The target is the SANTA domain of human Mis18-binding protein 1.

Target sequence: VQLQEWMIKSINNNTAICVEGKLIDVTNIYWHSNVIIERIEHNKLRTISGNVYILKGMIDQISMKEAGYPNYLIRKFMFGFPENWKE

Starting antibody Fv, with heavy (HC) and light (LC) chains each numbered sequentially: VH: EVQLVESGAEVKKPGSSVKVSCKASGGTFSNYDISWVRQAPGQGLEWMGRISPIIGTTRYAQKFQGRVTITADESTSTAYMELSSLRSEDTAVYYCARQEFDGPPFYFDYWGQGTTVTVSS VL: QSALTQPASVSGSLGQSVTISCTGTSSDVSISKGLSWYQQHPGKAPNLMIYDTKRASGVSNRFSGSKSGNTASLTISGLQAEDEADYYCSSLDSGSRVVFGGGTKLTVL

Every structure and binding outcome here is a computed prediction, and none has been measured in the laboratory.

What happens with a swap of G to S at HC position 103, in CDR-H3?

Prediction: The mutant outperforms the starting antibody in silico and becomes the working design. Serine, like glycine, only grazes target V1, W31, N51 and Y53, and neighboring HC D102 even loses its hydrogen bond to target S49. The contacts do not explain the gain, though serine may help by making the loop less flexible.

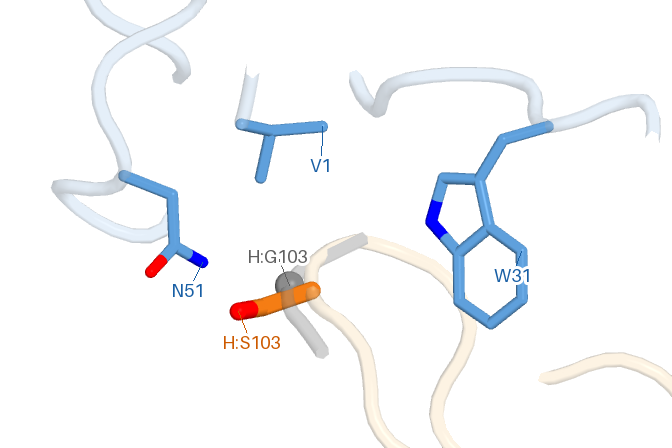
G to S at HC position 103, with the old residue in gray, the new one in orange, and target V1, W31 and N51 in blue. These views use one predicted model apiece and draw its polar contacts as dashes; the discussion ignores those that don't recur across predictions.

How does a swap of G to F at LC position 34, in CDR-L1, fare?

Prediction: Computed binding is about the same, so the working design keeps its glycine. That glycine has no lasting contact with the target, whereas phenylalanine lies against the hydrophobic target residues L23, V26, I29 and W31. Meanwhile HC P104 loses target V1 and the CDR-H2 contacts shift, which may offset the added packing.

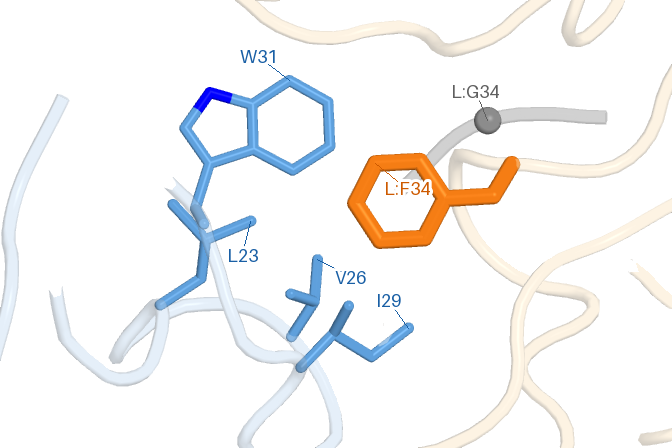
G to F at LC position 34, with target L23, V26, I29 and W31.

What about P to M at HC position 104, together with K to R at LC position 33?

Prediction: This pair is predicted to destabilize the complex severely and is dropped. In the working design, the CDR-H3 proline rests against target V1, L23 and W31, and the CDR-L1 lysine against target V26. The mutant cannot be placed reliably, so its contacts are unknown. Losing the proline's compact ring may disturb the fit, but either swap could be responsible.

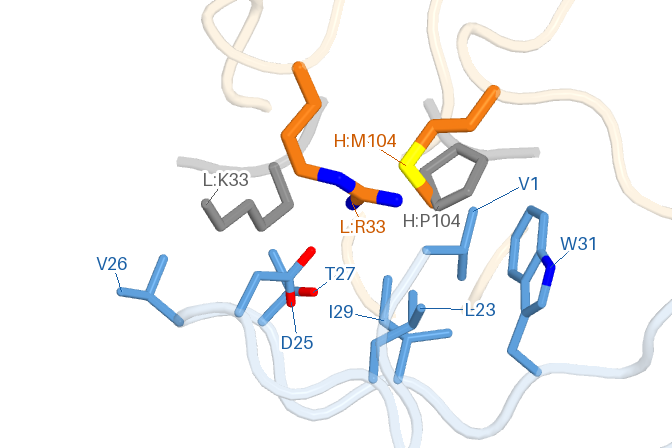
P to M at HC position 104 and K to R at LC position 33, with target V1, L23, V26 and W31.

Suppose the swaps are N to S at HC position 31 and P to G at HC position 104. What then?

Prediction: The mutant runs level with the working design in silico, and neither swap is kept. In CDR-H1, serine preserves asparagine's hydrogen bond to target N34. Glycine gives up the proline's packing and merely skims target V1 and W31, while LC S30 picks up target T27. The proline therefore seems dispensable, at least in this pairing.

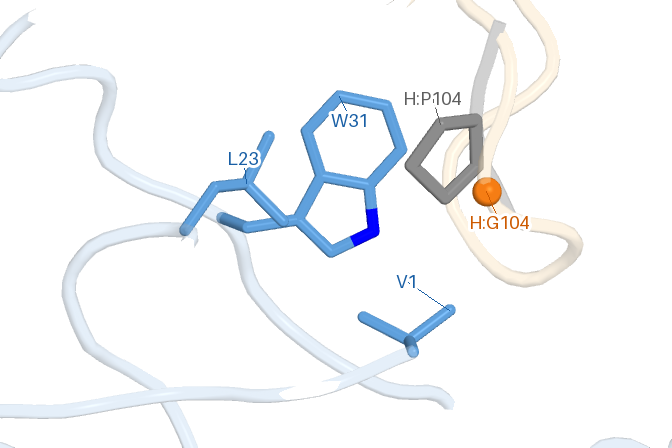
P to G at HC position 104, with target V1, L23 and W31.

What does F to S at HC position 101, in CDR-H3, do?

Prediction: The mutant is predicted to bind worse, so phenylalanine stays. The backbone hydrogen bond to target W31 survives, but serine cannot reproduce the ring's packing across target H32, S33 and N34. Hydrogen bonds from HC N31, S52 and D102 to target N34, H32 and Y53, respectively, also disappear. The ring probably both covers the target and steadies its neighbors.

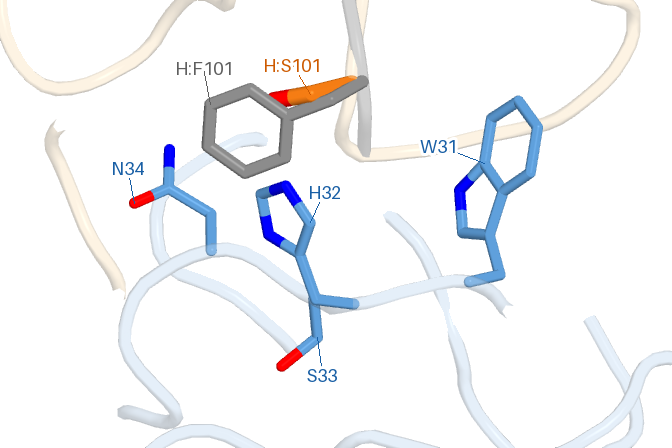
F to S at HC position 101, with target W31, H32, S33 and N34.

What if I to L at HC position 54, in CDR-H2, accompanies G to F at LC position 34?

Prediction: Together they are predicted to stabilize the complex, and both enter the working design. Leucine meets target I11 and N34, as isoleucine does. Phenylalanine adds packing against target L23, V26 and I29, while LC K33 lets go of V26. Since the phenylalanine alone makes little difference, leucine's different branching probably matters, either by itself or in combination with the ring.

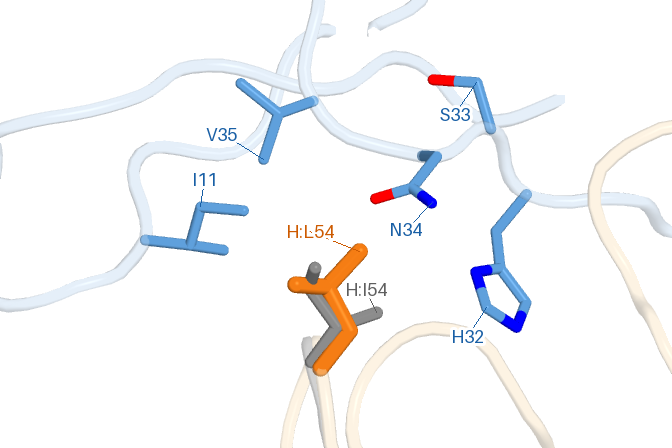
I to L at HC position 54, with target I11, H32, N34 and V35.

How do N to D at HC position 31 and Q to H at HC position 99 affect the complex?

Prediction: Modelled binding hardly moves, and the working design stands. Aspartate accepts hydrogen bonds much as asparagine does, and it keeps the link to target N34. At the base of CDR-H3, neither glutamine nor histidine engages the target consistently. A salt bridge appears between LC K33 and target D25, along with extra packing elsewhere, but brings no clear benefit.

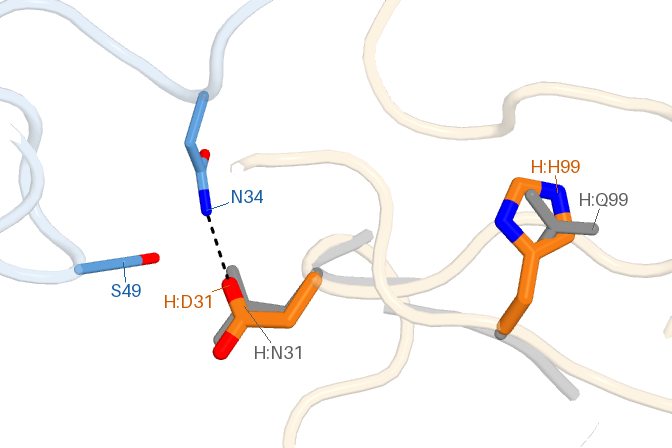
N to D at HC position 31 and Q to H at HC position 99, with target N34 and S49.

What follows from E to Y at HC position 100 with D to A at LC position 93?

Prediction: Binding is predicted to be better, and the working design takes both swaps. In CDR-H3, tyrosine forms a hydrogen bond to target N51, where glutamate has no steady partner. In CDR-L3, alanine only brushes target I29, like aspartate, but neighboring LC S94 and the backbone of LC G95 now hydrogen bond to target N28. The gain could come from either loop or both.

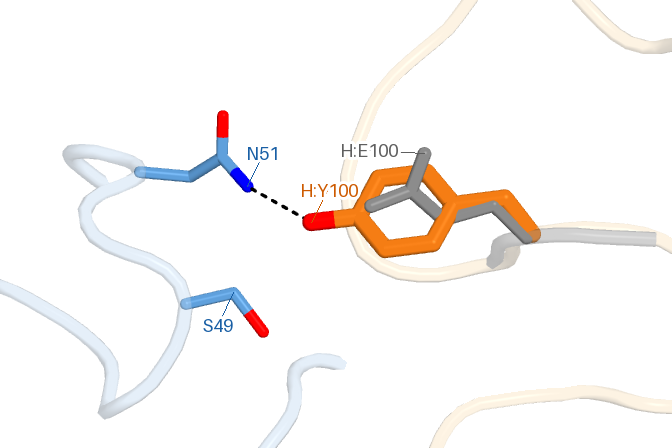
E to Y at HC position 100, with target S49 and N51.

Where do N to Q at HC position 31 and D to F at HC position 102 lead?

Prediction: The mutant underperforms in silico by a wide margin and is set aside. Glutamine keeps the hydrogen bond to target N34. The CDR-H3 aspartate, however, bonds to target T47, N51, Y53 and the N34 backbone, whereas phenylalanine retains only packing against N34 and a backbone bond to Y53. HC S52 and Y100 lose their hydrogen bonds too. A nonpolar ring in this polar site is the likelier cause, though neither swap is tested alone.

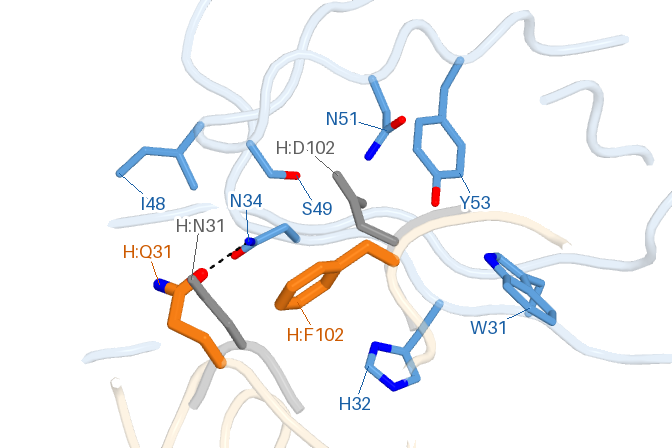
D to F at HC position 102 and N to Q at HC position 31, with target N34, S49, N51 and Y53.

What is the effect of D to Q at HC position 33, in CDR-H1?

Prediction: There is no appreciable change in silico, so aspartate remains. Both side chains hydrogen bond to target H32, although glutamine is longer and neutral. This suggests that a polar partner is enough here and that the negative charge is optional.

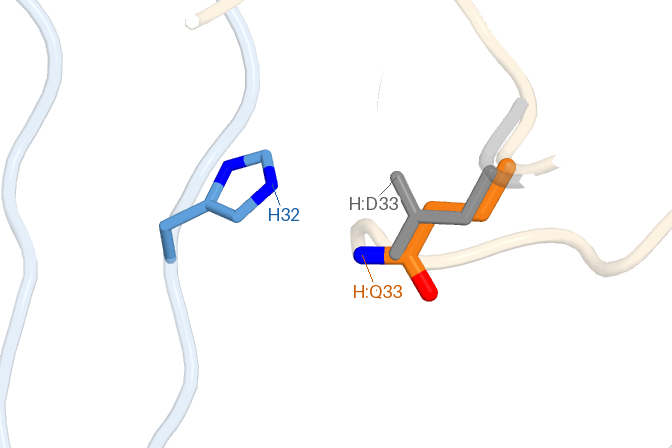
D to Q at HC position 33, with target H32.

And how does D to N at HC position 102 fare alongside S to I at LC position 30?

Prediction: These swaps are predicted to destabilize the complex and are not carried forward. Asparagine hydrogen bonds to target S49 and N51, but lacks aspartate's bonds to T47 and the N34 backbone, and HC Y100 loses target N51. In CDR-L1, isoleucine settles against target V26 and I29, where serine scarcely reaches V26. Replacing a carboxylate oxygen with a hydrogen bond donor may cost more than this packing returns.

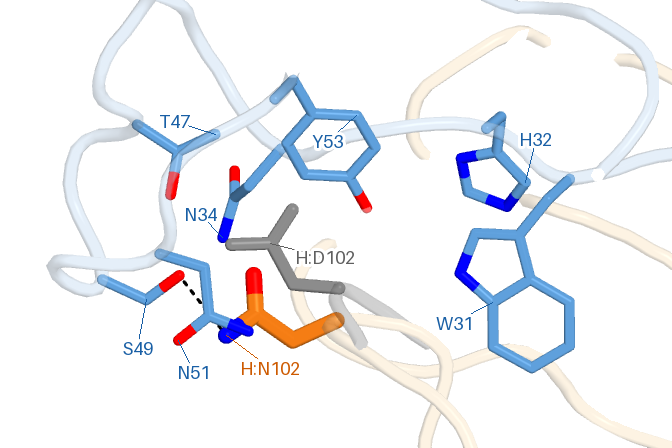
D to N at HC position 102, with target N34, T47, S49, N51 and Y53.

What comes of S to K at HC position 52, combined with A to D at LC position 93?

Prediction: The mutant is predicted to bind far worse, leaving the working design as it is. The CDR-H2 serine sits against target H32 and hydrogen bonds to it. Lysine still touches H32 but bonds to its backbone, while HC N31 and D33 lose their bonds to target N34 and H32. LC position 93 stays at the fringe of target I29. The long, charged lysine plausibly displaces the heavy chain loops, although the restored aspartate may contribute.

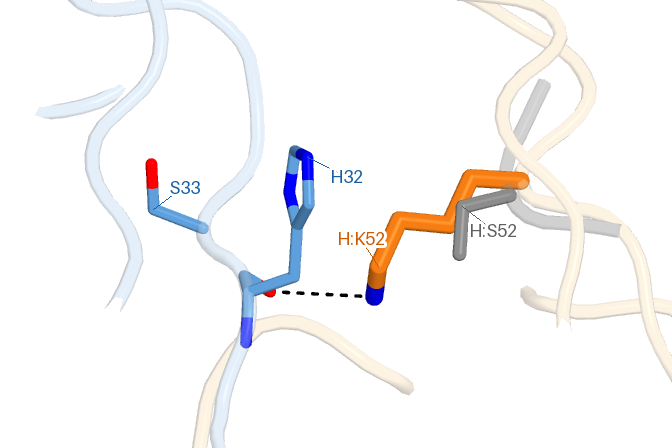
S to K at HC position 52, with target H32 and S33 and the old binder overlaid on the new pose.

What do F to H at LC position 34 and G to H at LC position 95 change?

Prediction: The result is roughly a tie in silico, and neither histidine is adopted. At LC position 34, the more polar ring trades phenylalanine's packing against target L23, V26 and I29 for glancing contact. LC H95 keeps glycine's backbone bond to target N28 and adds a side-chain bond, while LC S94 loses its own. With some new CDR-H3 contacts as well, gains and losses may cancel.

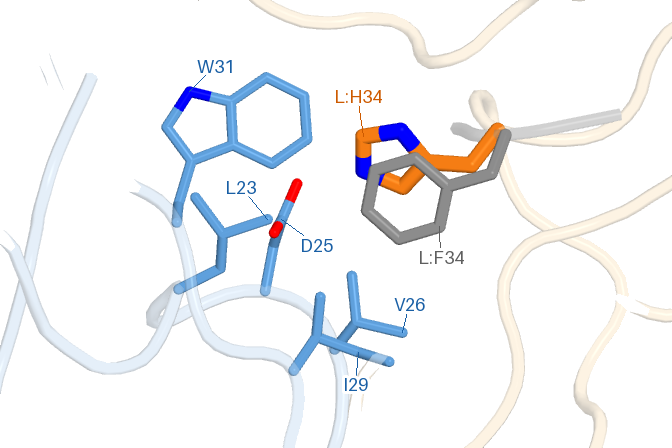
F to H at LC position 34, with target L23, D25, V26, I29 and W31.

How does the complex respond to F to S at HC position 101 plus S to L at LC position 96?

Prediction: This mutant underperforms heavily in silico and is discarded. Its placement is too uncertain to read contacts from. In the working design, the phenylalanine covers target H32, S33 and N34, and the CDR-L3 serine bonds to the backbone of target Y30. The HC swap alone is unfavorable in an earlier background, and leucine's lack of a hydroxyl may deepen the loss.

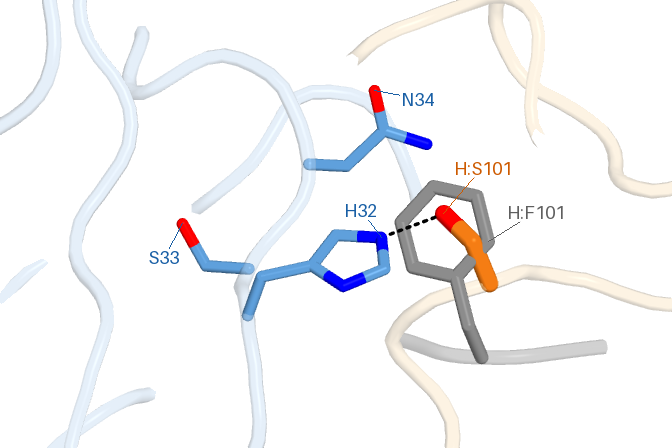
F to S at HC position 101, with target H32, S33 and N34.

What should we expect from P to K at HC position 104 with F to M at LC position 34?

Prediction: Binding is predicted to be worse, so neither swap is retained. Lysine keeps the proline's contact with target W31 and adds a salt bridge to target D25. Methionine also leans on W31, abandoning target L23, V26 and I29. The salt bridge may not repay the lost packing or a looser loop, but the swaps' effects cannot be separated.

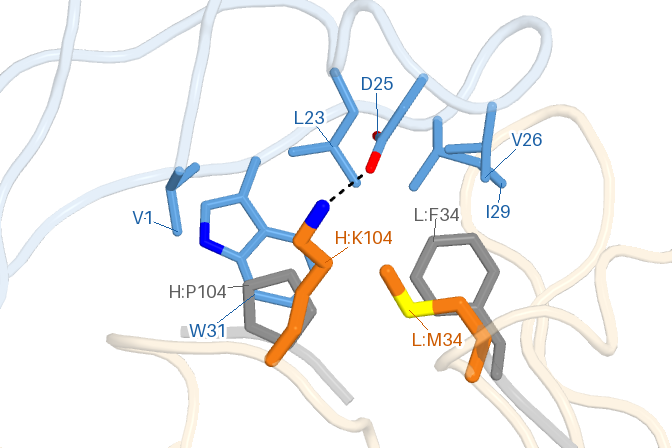
P to K at HC position 104 and F to M at LC position 34, with target L23, D25, V26, I29 and W31.

The best design overall carries G to S at HC position 103, I to L at HC position 54, E to Y at HC position 100, G to F at LC position 34 and D to A at LC position 93. It far outperforms the starting antibody in silico, and its interface is modelled with moderate confidence.

Final sequence: VH: EVQLVESGAEVKKPGSSVKVSCKASGGTFSNYDISWVRQAPGQGLEWMGRISPLIGTTRYAQKFQGRVTITADESTSTAYMELSSLRSEDTAVYYCARQYFDSPPFYFDYWGQGTTVTVSS VL: QSALTQPASVSGSLGQSVTISCTGTSSDVSISKFLSWYQQHPGKAPNLMIYDTKRASGVSNRFSGSKSGNTASLTISGLQAEDEADYYCSSLASGSRVVFGGGTKLTVL

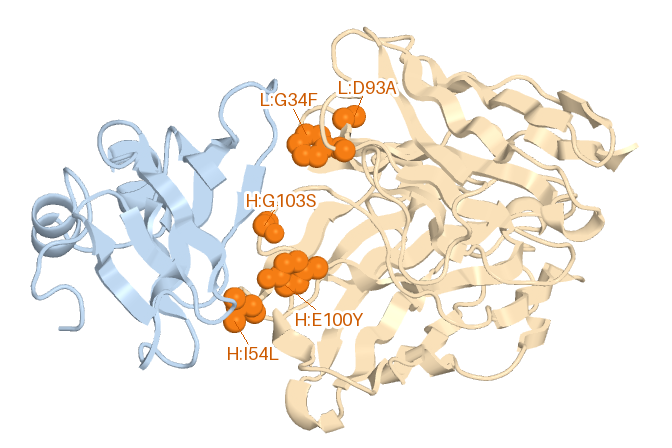
The whole final complex, with the target in pale blue, the binder in pale orange, and side chains that differ from the start as orange spheres.

So what does this target want from a binder? The predictions favor an interface centered on CDR-H3, with an aromatic ring at HC position 101 over target H32 to N34, and aspartate at HC position 102 to accept hydrogen bonds from target N34, T47, N51 and Y53. Nearby, they favor a small polar residue at HC position 52 and aliphatic ones at HC positions 54 and 55, while HC positions 31 and 33 tolerate other hydrogen bonding side chains.

Serine is preferred to glycine at HC position 103. HC L54 with LC F34, and HC Y100 with LC A93, are supported as pairs. In the favored light chain, F34 covers target L23, V26 and I29, and positions 94 to 96 hydrogen bond to target N28 and Y30.

The predictions argue against serine at HC position 101. On the less direct evidence of paired swaps, they also discourage replacing HC D102, putting long side chains at HC positions 52 or 104, and removing the hydroxyl of LC S96. Extra packing or a salt bridge does not guarantee better predicted binding, so preserving the central ring and its polar surroundings comes first.